Fitting a minibinder to an Actinoallomurus flavin reductase

This site poses a problem of mixed chemistry. Greasy side chains, small hydroxyl groups and charged residues lie close together, and a binder must cover the first without leaving the others short of polar partners. The target is a flavin reductase family protein from Actinoallomurus, possibly one domain of it, and the binder has 70 residues. All structures and outcomes here are computed predictions, untested by experiment.

Target sequence: MEQLRRAMAQHAAAVAVVTGPGPVGLTVTTFTSASLDPPLVSFFVSQTSTTWPRLRDARVFGGNVLAADQADIADRFARRGTDRFGPHTRWWSGPLGVPLIAGTACHVACELDRVMPVGDHWLVVGLVVHAEAGGVPPLLRHSRQYGRFQGIRPPAGEPEPGPAATLLH

Starting binder: MTEEEFEAFRARVREAREENAGKNPDSVELTFLGVKAEVPADATEIDLRIMLHHILLWVAYGSDDLSADN

A model of the two together, with the target as the first chain:
């Protein structure tokens, strides 16, 4: 168990805030696409979460994959006693009445589909009814640190960077 | 996850349902790869694949679980 735990700590993750009417929300690192047809997303939440009961009872949620410059939002929704939806967090009420955070890498609005206990967590599955990409790189988590995505080669079909970029090494 | 891993999980679910034999009509409890889970009686194949995926990753983020203080 301890060796597996150390090995799997190398798994990098995007950072997301799951939001619900109230407004309420919490930071997770397990938010992911679970199916395209039907369109499903999933995440884990600790069974000790005091936010989860309010999300559960709302039966809807937003998934907000944070942008690389939004580590302060990630911290605000991960720590107790912060003013999560105060003036330092720009948000609006989106489809299904779920809060959506401005400036994110992407967001979805979901109906709650299924909740299943796994270990000491709830596995939560949502049916996506709205999705939008923000066109900005995501905030990443690796080795208990926040980070940015840096591509190591161009996407397929795009030209290589110009000479000025190559001179910067 | 491989299809072999998924078939092993499906077999474990089937076995747990037989052990349950009508005791709990809503769900069955099982342990797979050391992780305890409750599988709804109406769980679809998609539900089971999502569940197995998360059982396989459960250990990874337990040491950096940002939801634990919420």
């Amino acid at each position: 168990m301890e060796q597996l735990r150390r090995a799997m700590a190398q798994h990098a993750a995007a950072v997301a805030v799951v939001t619900g009417p109230g407004p309420v929300g919490l930071t997770v690192t397990t938010f992911t696409s679970a199916s395209l047809d039907p369109p499903l997303v999933s995440f884990f939440v600790s069974q000790t979460s005091t936010t989860w009961p309010r999300l559960r009872d709302a039966r809807v949620f937003g998934g907000n994959v944070l942008a690389a410059d939004q580590a302060d939002i990630a911290d605000r929704f991960a720590r107790r006693g912060t003013d999560r939806f105060g003036p330092h967090t720009r948000w609006w009420s989106g489809p299904l009445g779920v809060p959506l955070i401005a400036g994110t890498a992407c967001h979805v609005a979901c109906e709650l589909d299924r909740v299943m206990p796994v270990g000491d967590h709830w596995l939560v599955v949502g049916l996506v009814v709205h999705a939008e990409a923000g066109g900005v790189p995501p905030l990443l988590r690796h080795s208990r640190q926040y980070g940015r995505f840096q591509g190591i080669r161009p996407p397929a079909g795009e030209p290589e960077p110009g000479p000025a970029a190559t001179l910067l090494h | 996850m491989t299809e072999e891993e998924f078939e092993a999980f499906r077999a474990r679910v089937r076995e747990a349902r037989e052990e349950n034999a009508g005791k709990n009509p809503d769900s069955v409890e099982l342990t797979f790869l050391g992780v305890k889970a409750e599988v709804p009686a109406d769980a679809t194949e998609i539900d089971l694949r999502i569940m197995l995926h998360h059982i396989l990753l459960w250990v990874a983020y337990g040491s950096d679980d940002l939801s634990a203080d919420n």

In the starting model, a binder strand runs along target residues 116 to 119, a helix lies across the target's sheet, and a tail reaches into nearby loops. Each trial mutates the parent sequence, meaning the best design so far, and is compared with it. Mutations always refer to the binder.

Q: Is it correct to say that the D47M, M51L, D69Y variant outperforms the parent sequence?

A: Incorrect; it is predicted to underperform. In the parent, helix residue Asp47 forms a salt bridge with target Arg114, Met51 covers target Met116 and Val118, and the backbone of tail residue Asp69 hydrogen-bonds to target Arg80. Losing the charge pair may matter, but the variant cannot be placed reliably and no mutation is tested alone.

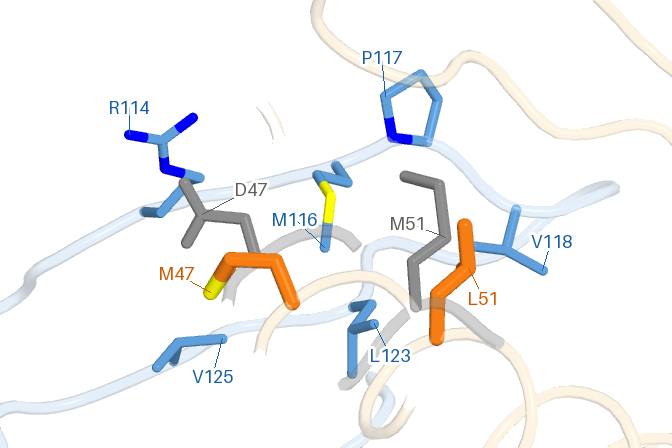
D47M and M51L near target Arg114, Met116 and Val118, with old side chains gray, new ones orange and target residues blue. Only one of the repeated predictions is pictured each time, with dashes for its possible hydrogen bonds; only those that persist from model to model count as bonds in the text.

Q: Should H53R be considered a gain-of-binding variant?

A: Yes, it is predicted to gain binding. His53, on the binder's helix, has no lasting contact with the target. Arginine hydrogen-bonds to the backbone of target Ser33 and rests against Ala34, so its longer reach probably accounts for the gain. H53R joins the parent sequence.

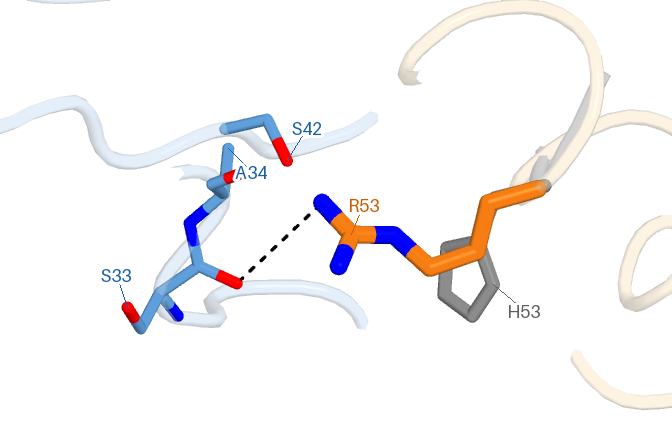
H53R beside target Ser33, Ala34 and Ser42.

Q: How would you characterise the binding outcome of R53F, W58L and S67I together?

A: Predicted binding is impaired. Phenylalanine cannot supply Arg53's hydrogen bond, leucine offers less surface than Trp58 for covering target Phe44, and isoleucine lacks the hydroxyl with which Ser67 bonds to the backbone of target Ser46. Any of these could contribute, and the model gives no dependable arrangement to tell them apart.

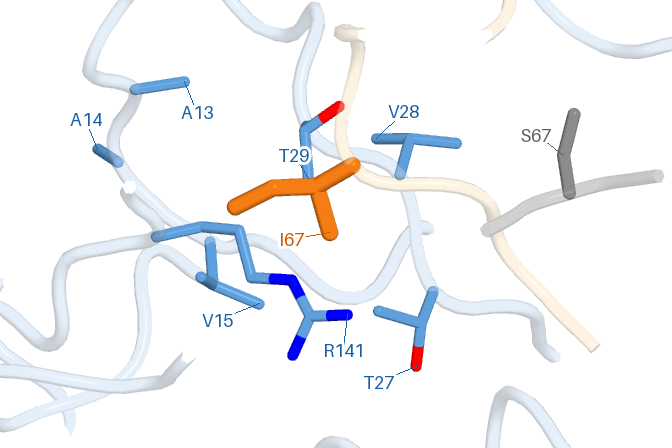
S67I, with the variant laid onto the earlier pose, near target Thr27, Val28 and Thr29.

Q: Does E38Y affect how the binder binds the target?

A: It seems to: predicted binding weakens. Glu38, in the binder's strand, touches target Pro117 and shares a backbone hydrogen bond with it. Tyrosine could in principle keep that bond, yet the variant's position on the target is uncertain. The contacts do not explain the loss.

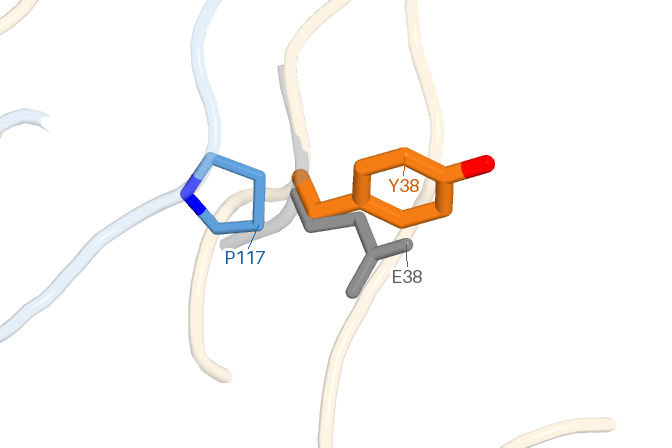
E38Y next to target Pro117.

Q: Is it correct to say that H54Y outperforms the parent sequence?

A: Correct; it is predicted to do so by a wide margin. His54, on the helix, hydrogen-bonds to target Ser42 and touches Phe44 and Leu123. Tyrosine keeps these contacts, also touches target Phe43, and adds hydrogen bonds to the backbone of Thr30, Ser42 and Phe43. Its ring appears to cover the hydrophobic surface while its hydroxyl reaches polar groups beyond histidine's range. Other contacts shift, and binder Asp64 loses its salt bridge with target Arg141. H54Y is carried forward.

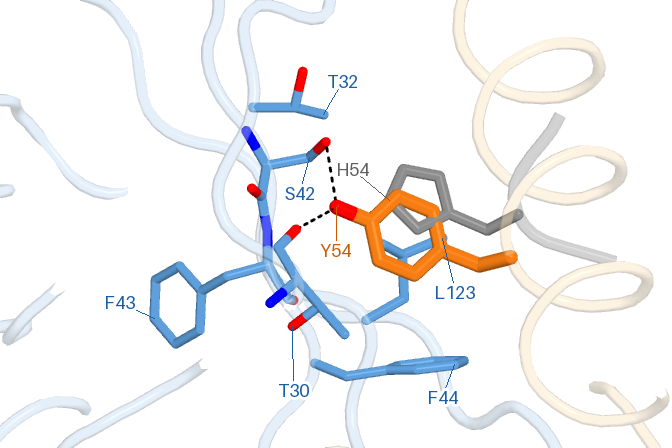
H54Y among target Thr30, Ser42, Phe43, Phe44 and Leu123.

Q: Should A68I be considered a gain-of-binding variant?

A: No, the predicted effect is neutral. Ala68, in the tail, only grazes target Thr27 and Ala78, whereas isoleucine settles against both and against Thr29. Extra contact on a potentially mobile tail may be worth little. The parent keeps alanine.

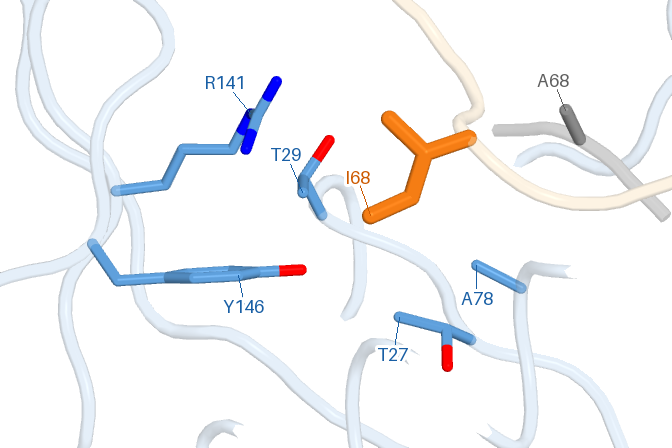
A68I near target Thr27, Thr29 and Ala78.

Q: What is the binding outcome of I46V?

A: Predicted binding is impaired. Ile46, early in the helix, leans on target Pro38. Valine, one carbon smaller, loses that contact and merely brushes target Leu40, suggesting that the position needs isoleucine's reach. A distant salt bridge between binder Asp69 and target Arg84 also disappears and may share the blame.

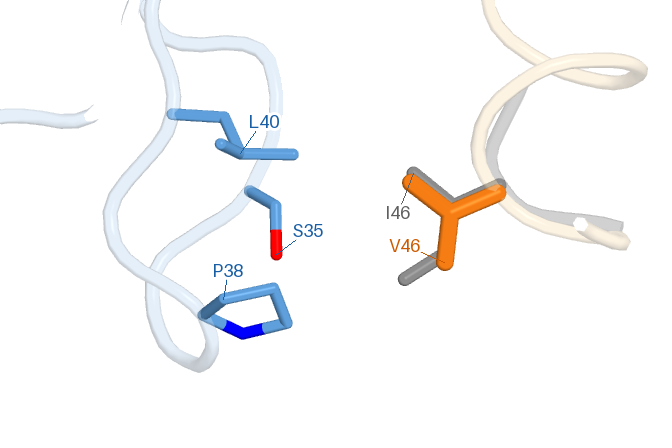
I46V near target Ser35, Pro38 and Leu40.

Q: Do I50S, Y54V and V59D together affect how the binder binds?

A: They seem to: predicted binding weakens sharply. Serine shrinks the hydrophobic side chain with which Ile50 covers target Ala34, Leu123 and Val125, and valine removes Tyr54's ring and hydroxyl. Val59 has no persistent target contact in this parent. The first two mutations are the likelier causes, though none is isolated and no reliable complex emerges.

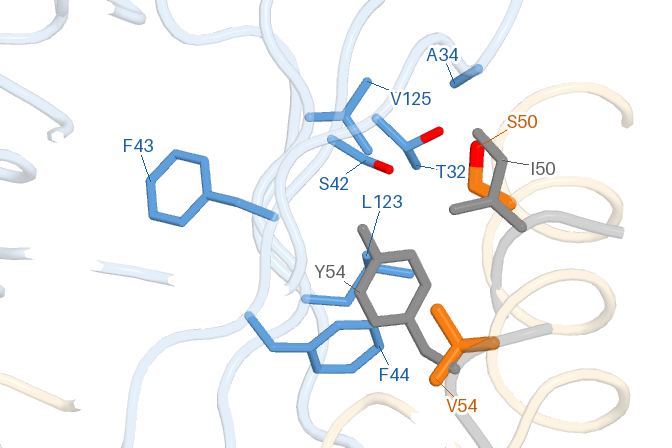
Y54V and I50S near target Ala34, Ser42, Phe44, Leu123 and Val125.

Q: Is it correct to say that D42W outperforms the parent sequence?

A: Incorrect; it is predicted to underperform badly. Asp42, in the loop between the binder's strand and helix, forms a salt bridge with target Arg114. Tryptophan is bulky and uncharged, and the model no longer places the binder with confidence. The lost charge is a plausible cause, although the loop may also tolerate a large ring poorly.

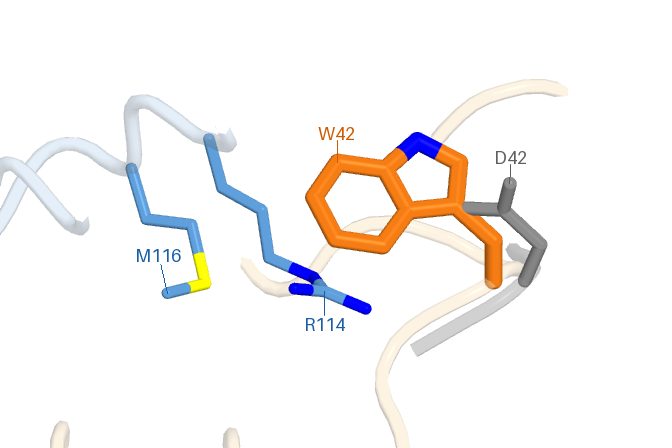
D42W beside target Arg114 and Met116.

Q: Should the combination Y54L, A68E, N70Q be considered a gain-of-binding variant?

A: No, it is predicted to lose a great deal of binding. Leucine is hydrophobic but cannot make Tyr54's side-chain hydrogen bonds. In the tail, Glu68 puts charge where alanine skims target Thr27 and Ala78, and Gln70 lengthens a residue that touches target Arg80. Losing tyrosine is the leading suspect, but the combined mutations and uncertain structure leave this open.

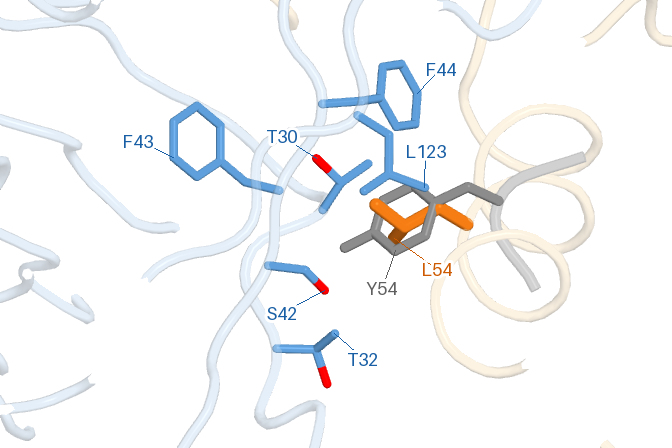
Y54L among target Thr30, Ser42, Phe43, Phe44 and Leu123.

Q: How would you characterise the binding outcome of I50D?

A: Predicted binding is severely impaired. Ile50 sits against target Ala34, Leu123 and Val125, none of whose side chains can compensate a charge. Aspartate would have to shed water there for little return, which may be why no convincing complex forms. This agrees with the earlier variant containing serine at this position.

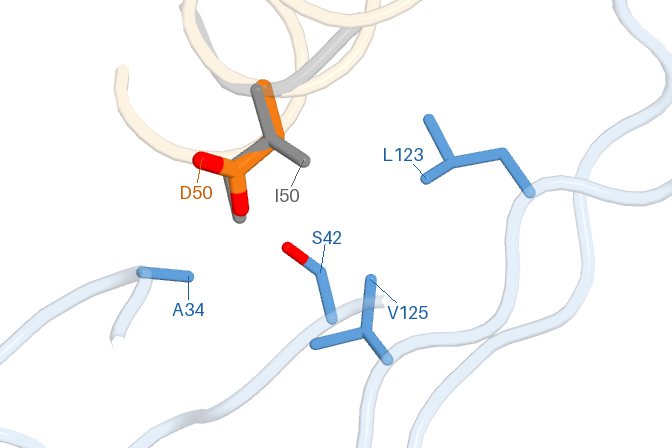
I50D, with the variant laid onto the earlier pose, near target Ala34, Ser42, Leu123 and Val125.

Q: Do Y61W, D64E and A68I together affect how the binder binds?

A: They seem to: predicted binding improves. At the helix end, Tyr61 touches target Met8 and hydrogen-bonds to the backbone of His11; tryptophan still touches Met8 and bonds to that residue's backbone instead. Neither Asp64 nor Glu64 holds a steady contact, while Ile68 meets target Thr27 and Thr29. Binder Asp42 also gains a backbone hydrogen bond to target Arg114. Since A68I alone is neutral, Trp61 is a reasonable candidate, but the credit belongs to the set. All three enter the parent sequence.

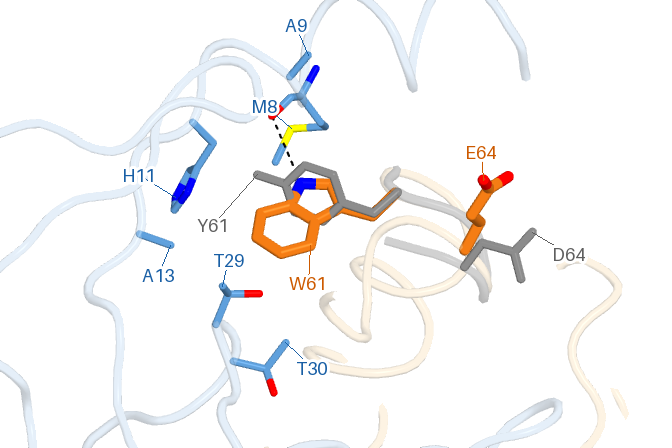
Y61W and D64E near target Met8, His11, Thr29 and Thr30.

Q: Is it correct to say that the I46L, R53H, I55L variant outperforms the parent sequence?

A: Incorrect; it is predicted to do far worse. Leu46 reshapes the side chain that meets target Pro38, and His53 undoes an earlier gain, although Arg53 now only skims target Thr32 to Ala34. Leu55 replaces an isoleucine that hardly reaches target Val118. These modest contacts do not explain so large a loss, and the variant's placement is too uncertain to help.

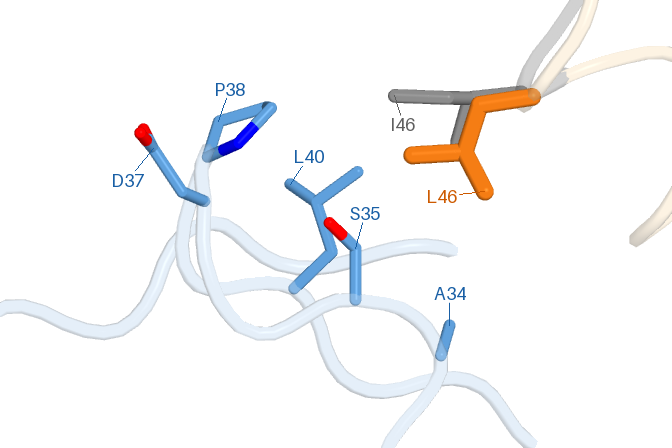
I46L, with the variant laid onto the earlier pose, near target Ala34, Pro38 and Leu40.

Q: Should N70S be considered a gain-of-binding variant?

A: No, predicted binding is about the same. In this parent the terminal Asn70 only brushes target Ser49, Ala78 and Arg80, and serine makes no lasting contact. There is apparently little to lose here, and asparagine stays.

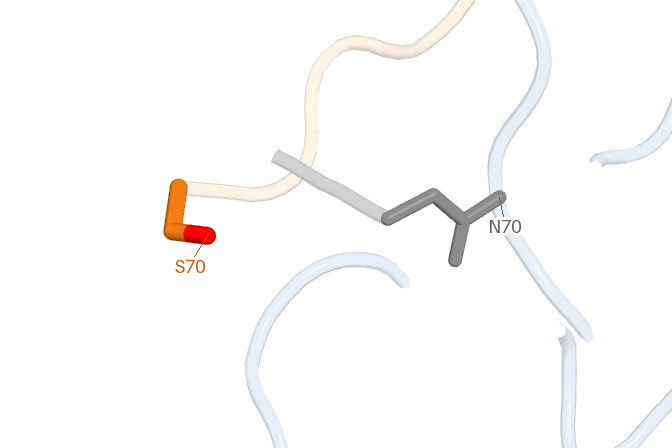
N70S, with the old binder laid onto the new pose and no target residue close enough to draw.

Q: What is the binding outcome of W58Y?

A: Predicted binding is improved. Trp58, on the helix, lies against target Phe44, Gly119 and Asp120 and hydrogen-bonds to Asp120. Tyrosine preserves all this and adds a bond to that residue's backbone. Binder Leu57 also reaches target Phe44, and Trp61 reaches target His11. A smaller ring with a hydroxyl appears to suit this partly polar spot and may let its neighbors settle closer. W58Y is carried forward.

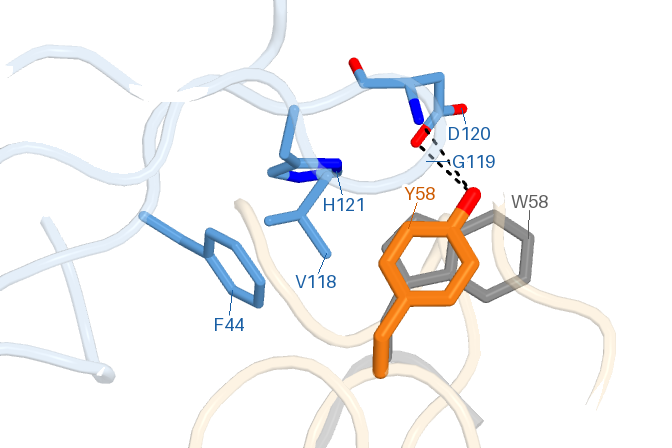
W58Y near target Phe44, Gly119, Asp120 and His121.

Q: Does Y54Q affect how the binder binds the target?

A: It seems to: predicted binding weakens greatly. Glutamine still touches target Phe44 and Leu123 but loses tyrosine's hydrogen bonds to Thr30, Ser42 and Phe43. Binder Ile50 also loses target Leu123, and Met51 loses Val118, while new contacts from Tyr58 and Trp61 fail to compensate. Taken with histidine, valine and leucine, this suggests that position 54 needs both a rigid ring and a far-reaching hydroxyl.

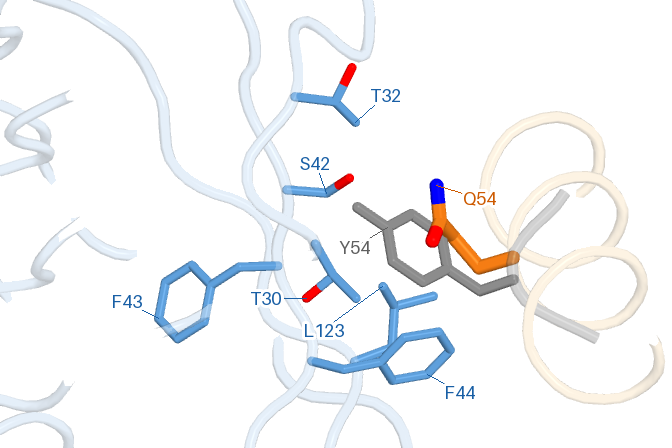
Y54Q among target Thr30, Ser42, Phe43, Phe44 and Leu123.

Q: Is it correct to say that G62D outperforms the parent sequence?

A: Incorrect; predicted performance is on par. Gly62, just past the helix, scarcely touches target Arg5. Aspartate forms a salt bridge with target Arg144, as does binder Glu64, but Ser63 loses its hydrogen bond to target Asp120. The exchange may cancel out, and exposed salt bridges often add little. Glycine stays.

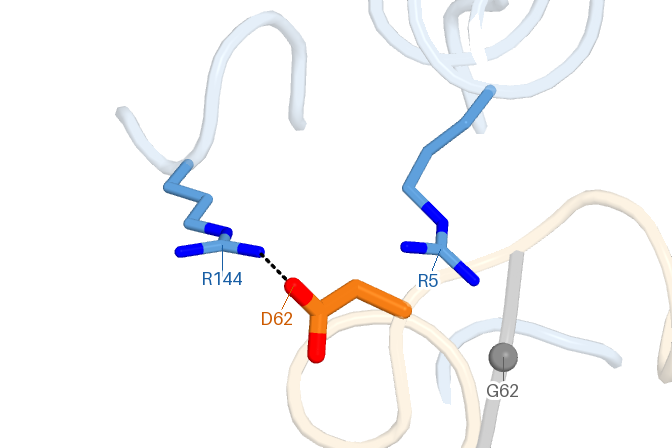
G62D near target Arg5 and Arg144.

The best design carries H53R, H54Y, W58Y, Y61W, D64E and A68I. It is predicted to bind far better than the starting binder, and its interface is modelled with confidence.

Final binder: MTEEEFEAFRARVREAREENAGKNPDSVELTFLGVKAEVPADATEIDLRIMLRYILLYVAWGSEDLSIDN

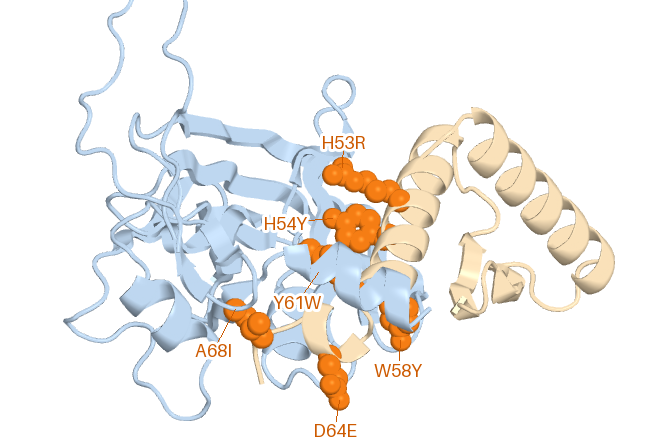
The whole final complex, with the target pale blue, the binder pale orange and side chains that differ from the start as orange spheres.

The predictions favor an interface centered on binder Tyr54, with its ring against target Phe44 and Leu123 and hydrogen bonds around Ser42. Next to it, they favor tyrosine at 58 for target Asp120, hydrophobic Ile50 over target Ala34, Leu123 and Val125, and Ile46 against Pro38. Arginine is preferred to histidine at 53, though its contacts fade in later models.

The favored design also keeps Asp42 and Asp47 facing target Arg114, Met51 over Met116 and Val118, Trp61 beside Met8, and its strand paired with target Pro117 and Gly119; of these side chains, only Asp42 is tested alone. The predictions argue against charge at 50, glutamine or aliphatic residues at 54, a smaller residue at 46, and the bulky aromatic replacements tried at 38 and 42. Single mutations in the tail bring little predicted benefit, even when they add contacts.